# Nanobody replacements at a helical surface of a putative DNA repair protein

The nanobody covered a largely helical surface of a putative DNA repair protein from Escherichia coli, where leucine, isoleucine, valine and alanine side chains lay beside positively charged arginine and lysine. All structures and binding outcomes described here were computed, and none was measured in an assay.

Target sequence: MNRTEVHPREVIKRALYHNAAAVVLAHNHPSGEVTPSKADRLITERLVQALGLVDIRVPDHLIVGGSQVFSFAEHGLL

Starting nanobody: DVQLVESGGGLVQPGGSLRLSCAASGFTGEILLLGWFRQAPGKEREFIGAILVEVDRPYYAVSEKGRFTISRDNSKNTLYLQMNSLRPEDTAVYYCAALAIEDDSGGGEVVETYWGQGTLVTVSS

Here is the predicted structure of the unmutated complex.
Amino acid sequence: MNRTEVHPREVIKRALYHNAAAVVLAHNHPSGEVTPSKADRLITERLVQALGLVDIRVPDHLIVGGSQVFSFAEHGLL
Amino acid sequence: DVQLVESGGGLVQPGGSLRLSCAASGFTGEILLLGWFRQAPGKEREFIGAILVEVDRPYYAVSEKGRFTISRDNSKNTLYLQMNSLRPEDTAVYYCAALAIEDDSGGGEVVETYWGQGTLVTVSS
């Protein structure tokens, strides 16, 4: 089943497994509306903090809705 | 109740060795990472290294120079830090930390960070 939300467990495991220095987060909104929800902002903040503890950067989080894309970094949220 | 209890700190001479332990208990969610950090007086907390519990594989900070070894008892949630060739600049409070994953009622996952109380290591003549 495809999930439309960010999964912290898998993000952190994949980042460490690949020895990543940085991770770009991405997920989609089925509605097509790309404005971040309160939940989107909270999980982004939590992941930045968690990954930051182990020296992994999160340069951006992208929300995709149809043909639209919202970038946290372009909007100053990262 | 979630508990992380460090032990093994103390006074040691330069060039000496210490082994720190961290007992983890009371977790209801999955412990994803167990790690060691330290904070020297007047400095920010510094990442030393962590183990990804699922595969029991250690990851060290880029700055780590090979004097410290992280290990875990596979039958227990006990994390170890073996420190060798200690120097006065290693003087710090050493913290154990855990990153745990829990499900929330909204169908998402929540990352929670838990910290131990710290154990003081003093390297001095």
């Amino acid at each position: 089943m495809n999930r439309t939300e960010v999964h912290p467990r898998e993000v952190i495991k994949r980042a460490l497994y690949h020895n990543a220095a940085a991770v770009v987060l991405a997920h989609n909104h089925p509605s097509g509306e790309v404005t971040p929800s309160k939940a989107d902002r909270l999980i982004t903040e939590r992941l930045v903090q968690a990954l930051g503890l182990v020296d992994i950067r999160v340069p951006d989080h992208l929300i995709v809705g149809g043909s639209q894309v919202f970038s946290f970094a372009e909007h100053g949220l990262l | 109740d979630v508990q992380l209890v460090e032990s093994g700190g103390g006074l040691v001479q330069p060039g000496g060795s210490l082994r720190l332990s961290c007992a983890a208990s009371g977790f209801t969610g999955e412990i994803l990472l167990l790690g060691w950090f330290r904070q020297a007086p007047g400095k920010e907390r510094e990442f030393i290294g962590a183990i990804l519990v699922e595969v029991d594989r250690p990851y060290y900070a880029v700055s780590e120079k090979g004097r410290f070894t992280i290990s875990r008892d596979n039958s227990k949630n006990t994390l170890y830090l073996q420190m060798n060739s200690l120097r006065p600049e290693d003087t710090a409070v050493y913290y154990c930390a855990a990153l745990a994953i829990e499900d929330d009622s909204g169908g998402g996952e929540v990352v929670e960070t838990y910290w131990g109380q710290g154990t003081l290591v003093t390297v001095s003549s």

Residues are numbered sequentially along each chain, not by an antibody scheme, and belong to the nanobody unless marked as the target's. Each variant was made from and compared with the working design, the best design up to that point.

## CDR contacts along the target's first helix

The first variant combined Y59->V in CDR2 with I101->Q and G107->E in CDR3, and it scored far below the starting design. Y59 had packed against target L16 and I101 against target R9, while G107 had only grazed target R3. The variant could not be placed reliably on the target. Loss of nonpolar packing was a plausible cause, but no single replacement could be blamed.

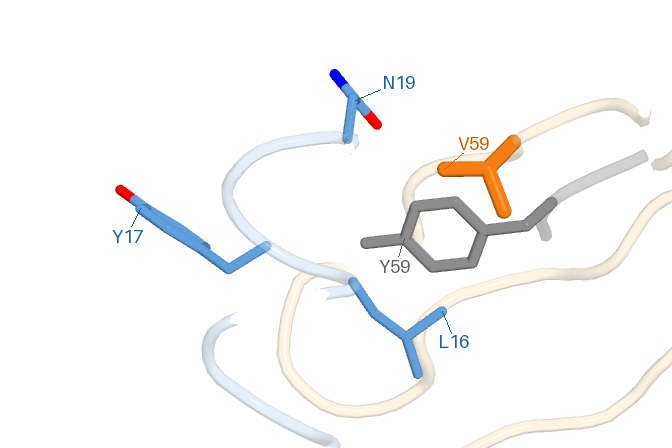
Y59->V is shown near target L16, Y17 and N19, with the old side chain in gray, the new one in orange and target residues in blue. Only one of the repeated predictions is pictured each time, with dashes for its possible hydrogen bonds; the text follows the consensus of the predictions, so the two can differ.

With I101->W alone, predicted affinity was lower. The isoleucine had rested against target R9, whose long carbon stem offers a surface for nonpolar packing. The tryptophan variant had no dependable binding geometry, so crowding by the larger ring remained only an inference.

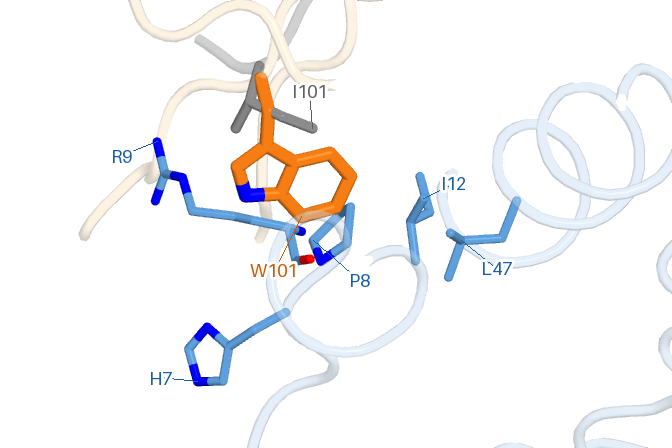
I101->W is shown with target H7, P8, R9, I12 and L47, the variant laid onto the earlier design's pose.

Making L32->F in CDR1, V55->G in CDR2 and G106->D in CDR3 together left computed binding about the same. F32 lay against target R9, I12 and K13 just as the leucine had, and positions 55 and 106 had no lasting contact before or after. Elsewhere, L33 gained packing with target V54, while target R9 gained a backbone hydrogen bond from I101 and a salt bridge with D103. These additions brought no net advantage, and the variant was not kept.

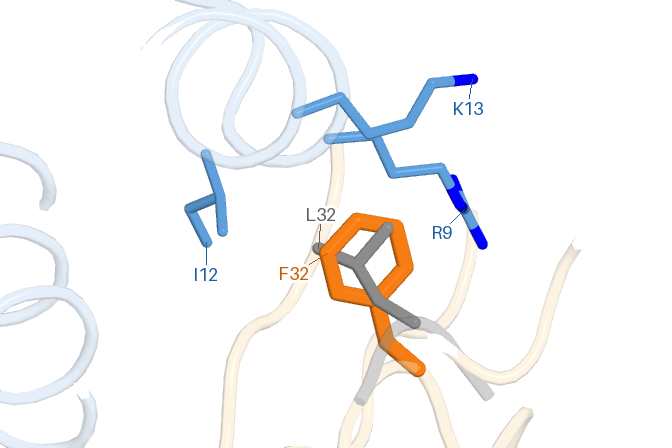
L32->F is shown with target R9, I12 and K13.

The CDR1 replacement E30->Y scored level with the working design and was not adopted. The glutamate's salt bridge to target R9 gave way to tyrosine packing against the same residue. Aromatic rings often lie well against arginine, so one interaction may have made up for the other.

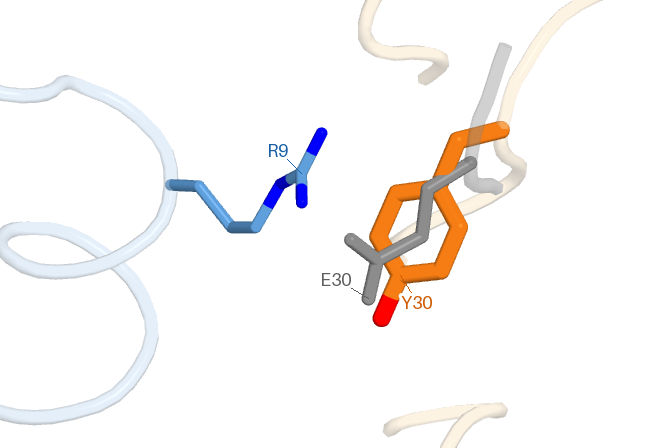
E30->Y is shown beside target R9.

E54->L, in CDR2, was disfavored by the calculation. E54 had formed a salt bridge with target K13, which an uncharged leucine cannot do. The variant's position on the target was uncertain, but the result suggested that this charge pair was useful.

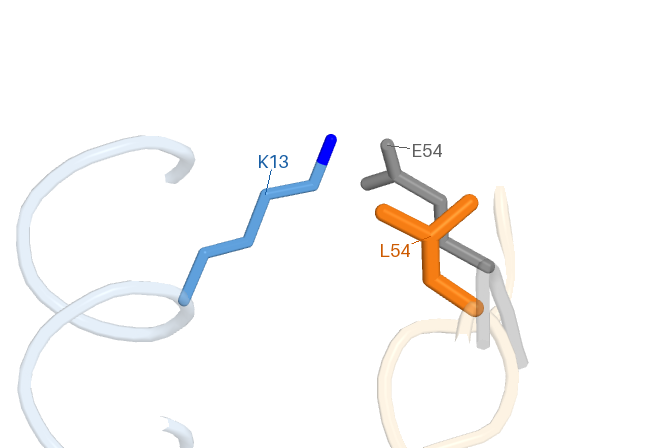
E54->L is shown beside target K13.

After E109->A in CDR3, computed binding went down. The glutamate had packed against target P8 and held target R9 through both a salt bridge and a hydrogen bond to its backbone. No reliable complex emerged with alanine, whose methyl group can supply neither polar interaction.

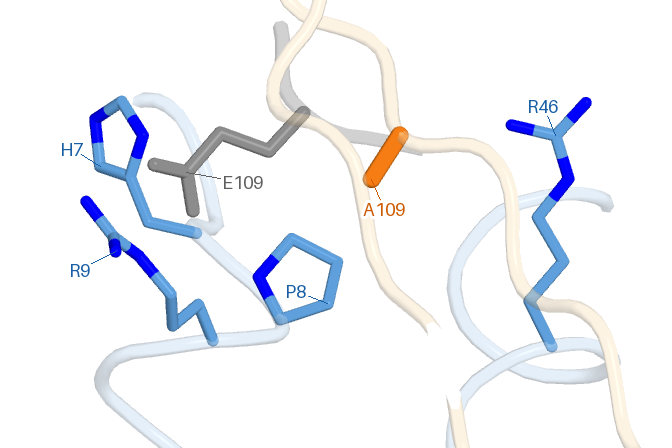
E109->A is shown with target H7, P8, R9 and R46.

The I101->Y variant scored below the working design. Whether tyrosine preserved the isoleucine's packing against target R9 could not be determined, because the modelled arrangement was unreliable. Together with the tryptophan result, this suggested that the CDR3 site suited a compact aliphatic side chain better than an aromatic one.

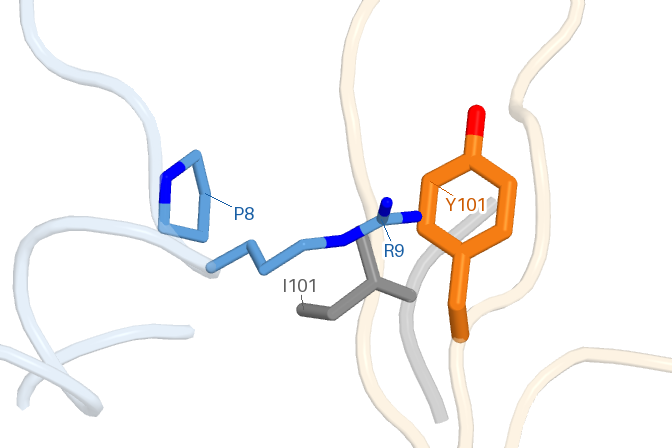
I101->Y is shown with target P8 and R9.

L32->D in CDR1 lowered the predicted affinity. The leucine had nestled against target R9, I12 and K13, and the aspartate variant gave no trustworthy placement. Although two of those neighbors were positively charged, position 32 probably used their carbon stems and the isoleucine as a nonpolar patch. That reading also fitted the earlier tolerance of phenylalanine.

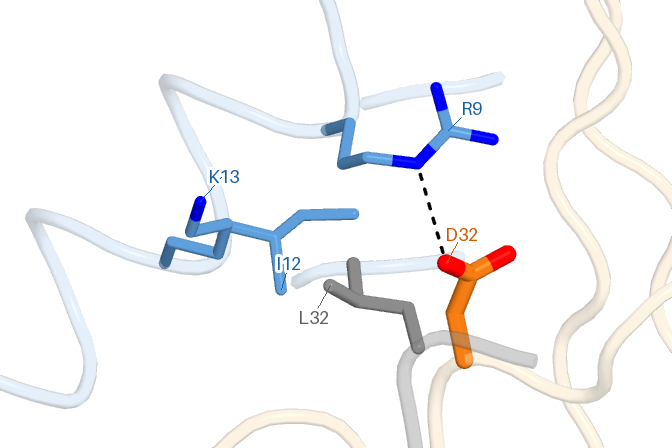
L32->D is shown with target R9, I12 and K13.

## The nonpolar center and the surrounding loops

L99->I, near the base of CDR3, scored above the starting sequence and became the working design. Both side chains packed against target A50, and the new contacts appeared elsewhere: E30 formed a salt bridge with target K13, L33 reached target V54, and L52 met target L16. Isoleucine branches closer to the backbone than leucine, and that change of shape may have let the neighboring loops settle more closely.

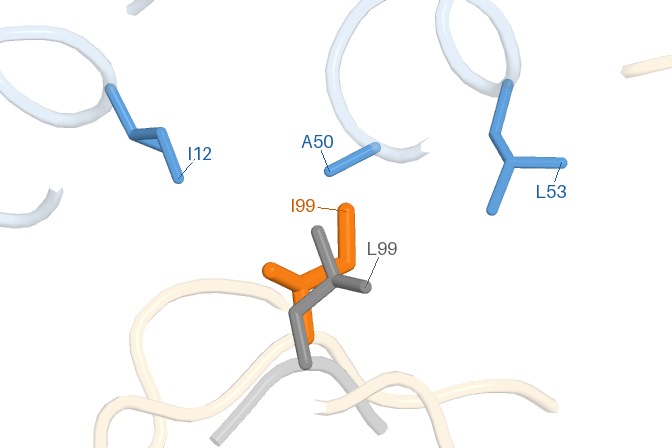
L99->I is shown with target I12, A50 and L53.

On this background, D56->G in CDR2 made no appreciable difference to predicted affinity and was not kept. Neither residue had a persistent contact with the target. The adjacent R57 lost its packing against target Y17, at no evident net cost.

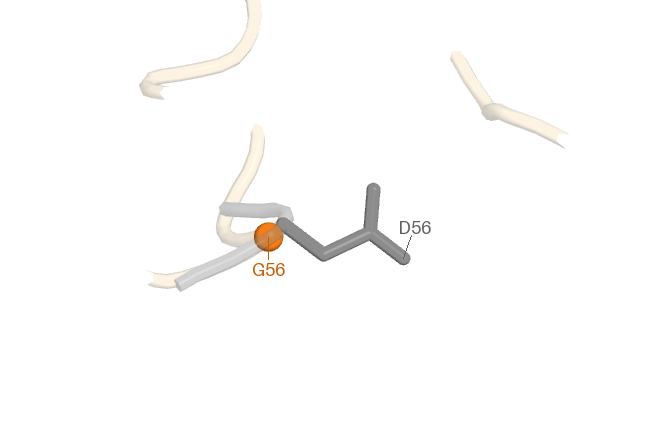
D56->G is shown with no target residue close enough to be drawn.

E109->W was strongly disfavored by the calculation. In the working design, this CDR3 glutamate packed against target P8 and R9 and retained its salt bridge and hydrogen bond to the latter. The tryptophan variant could not be positioned with confidence. Since both a small and a large uncharged replacement had fared worse, the carboxylate itself appeared to matter.

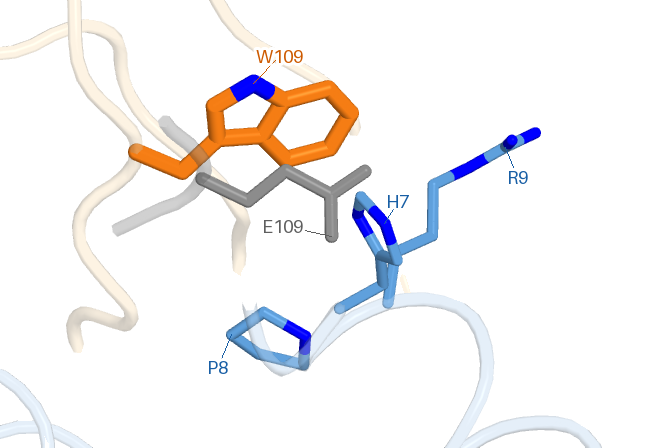
E109->W is shown with target H7, P8 and R9.

When E30->W and L33->M in CDR1 were joined by Y59->E in CDR2, computed binding fell sharply. E30 had paired with target R9 and K13, L33 had packed against target L16 and V54, and Y59 had touched target L16 while hydrogen bonding to its backbone. The new contacts could not be assigned reliably. Removing salt bridges and placing a charge beside a leucine were both possible causes, but the replacements were not tested separately.

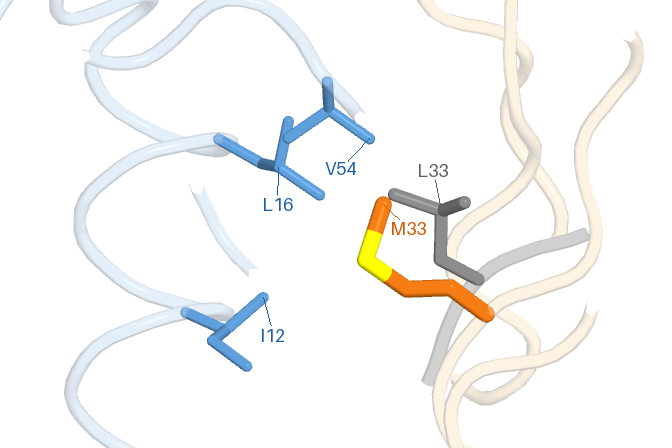
L33->M is shown with target I12, L16 and V54.

A variant carrying R57->M in CDR2 with V110->K and V111->W in CDR3 had lower predicted affinity. M57 still packed against target Y17 but lacked the arginine's hydrogen bonds to the backbone of target L16 and Y17. V110 had brushed target R46, whereas K110 made no stable contact. W111 kept the valine's packing against target P8 and I12 and extended it to target R46 and A50, but the backbone hydrogen bond to target R46 disappeared.

Further away, F47 gained contact with target D55, L52 traded target Y17 for target K13, E30 lost its salt bridge to target K13, and I101 lost contact with target P8. The added packing may not have repaid the lost polar interactions, although the share of each replacement was unknown.

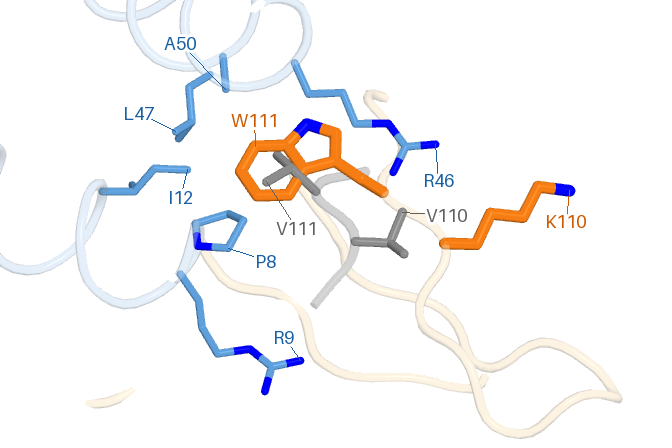
V111->W and V110->K are shown with target P8, R9, I12, R46, L47 and A50.

## The target's second helix and the interface rim

T113->I, toward the end of CDR3, raised the predicted affinity and was carried forward alongside I99. The threonine had made only glancing contact with target L53, whereas the isoleucine packed against target Q49, A50 and L53. Exchanging a hydroxyl for an ethyl group preserved the branched shape and probably covered more of this largely nonpolar helix face.

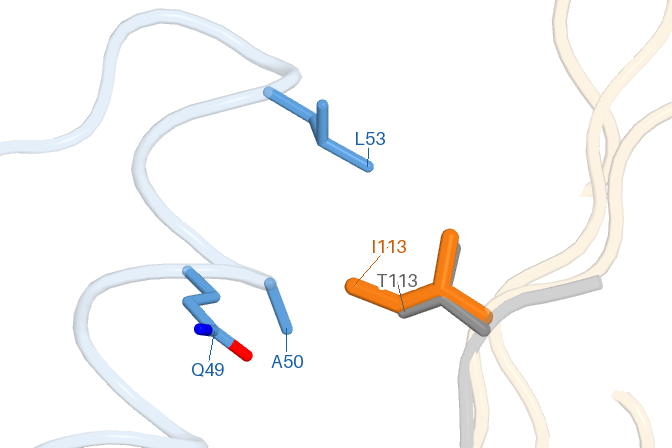
T113->I is shown with target Q49, A50 and L53.

The combination of L52->I and V55->G in CDR2 with G108->R in CDR3 was favored by the calculation, and all three entered the working design. L52 had packed against target L16 and Y17, while I52 touched only the leucine. G55 gave up the valine's contact with target Y17, and position 108 had no steady contact in either form.

R57 also lost its hydrogen bond to the backbone of target Y17, while Y59 gained packing against target V54 and a hydrogen bond to its backbone. This shift of CDR2 contacts from target Y17 toward target V54 may have accounted for the gain, which could not be credited to any one replacement.

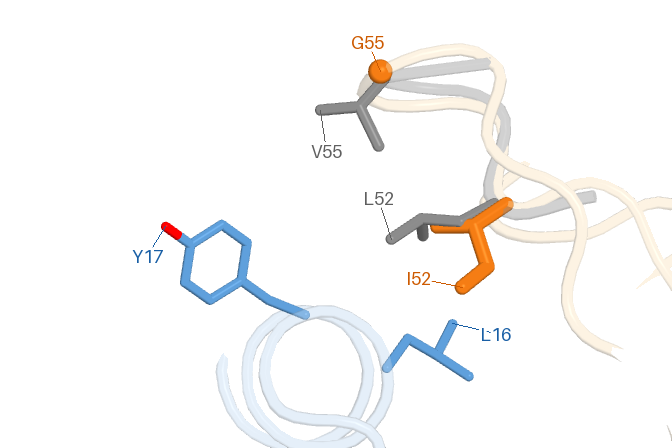
L52->I and V55->G are shown with target L16 and Y17.

With T28->V in CDR1, computed binding was essentially unchanged, and the threonine was retained. Neither side chain engaged the target consistently, so the extra nonpolar surface presumably had nothing to pack against.

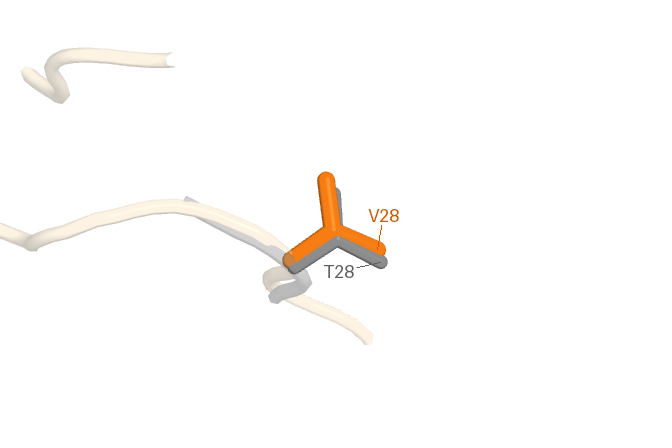
T28->V is shown with no target residue near enough to be drawn.

The CDR3 replacement I99->R scored far below the working design. The isoleucine had sat against target A50, and no credible bound arrangement was found with arginine. A long, charged side chain was probably hard to accommodate at a nonpolar site that had accepted both leucine and isoleucine.

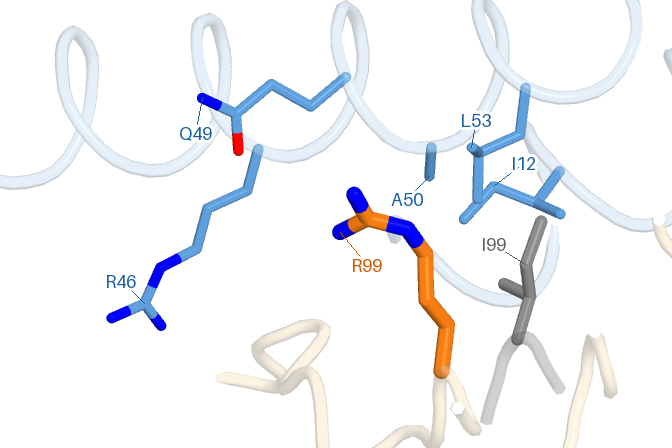
I99->R is shown with target I12, R46, Q49, A50 and L53.

## The interface as a whole

The best design carried L52->I, V55->G, L99->I, G108->R and T113->I. It scored far above the starting nanobody, and its interface was predicted with confidence.

Final nanobody: DVQLVESGGGLVQPGGSLRLSCAASGFTGEILLLGWFRQAPGKEREFIGAIIVEGDRPYYAVSEKGRFTISRDNSKNTLYLQMNSLRPEDTAVYYCAAIAIEDDSGGREVVEIYWGQGTLVTVSS

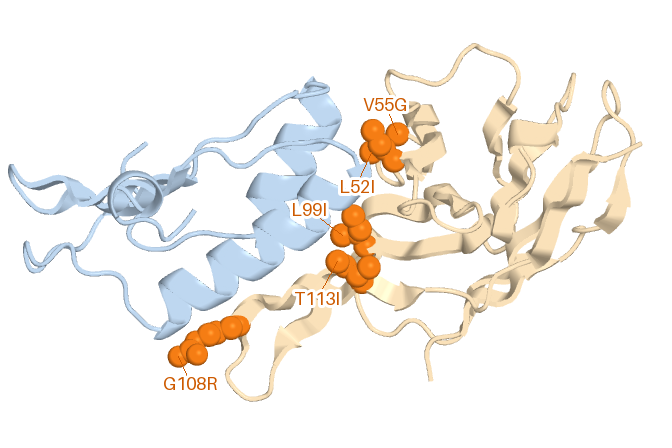
The final complex is shown with the target in pale blue, the nanobody in pale orange and the side chains that differ from the start as orange spheres.

Against this target, the predictions favored a nonpolar center bordered by acidic residues. The clearest gains came from isoleucine at position 99, against target A50, and at position 113, against target Q49, A50 and L53. Framework F37, W115 and F47 covered target L53 and V54 but were never varied. Nonpolar L32, L33 and I52 lay along the target's first helix, with compact I101 and V111 near target P8. R57 and Y59 supplied hydrogen bonds to the target backbone, although they were changed only in combinations.

At the border, the calculation preferred glutamate at position 109 for target R9 and at position 54 for target K13, while position 30 accepted either glutamate or tyrosine in the starting design. The predictions argued against removing the carboxylates at positions 54 and 109, placing aromatic bulk at position 101, and putting charge into the nonpolar sites at positions 32 and 99.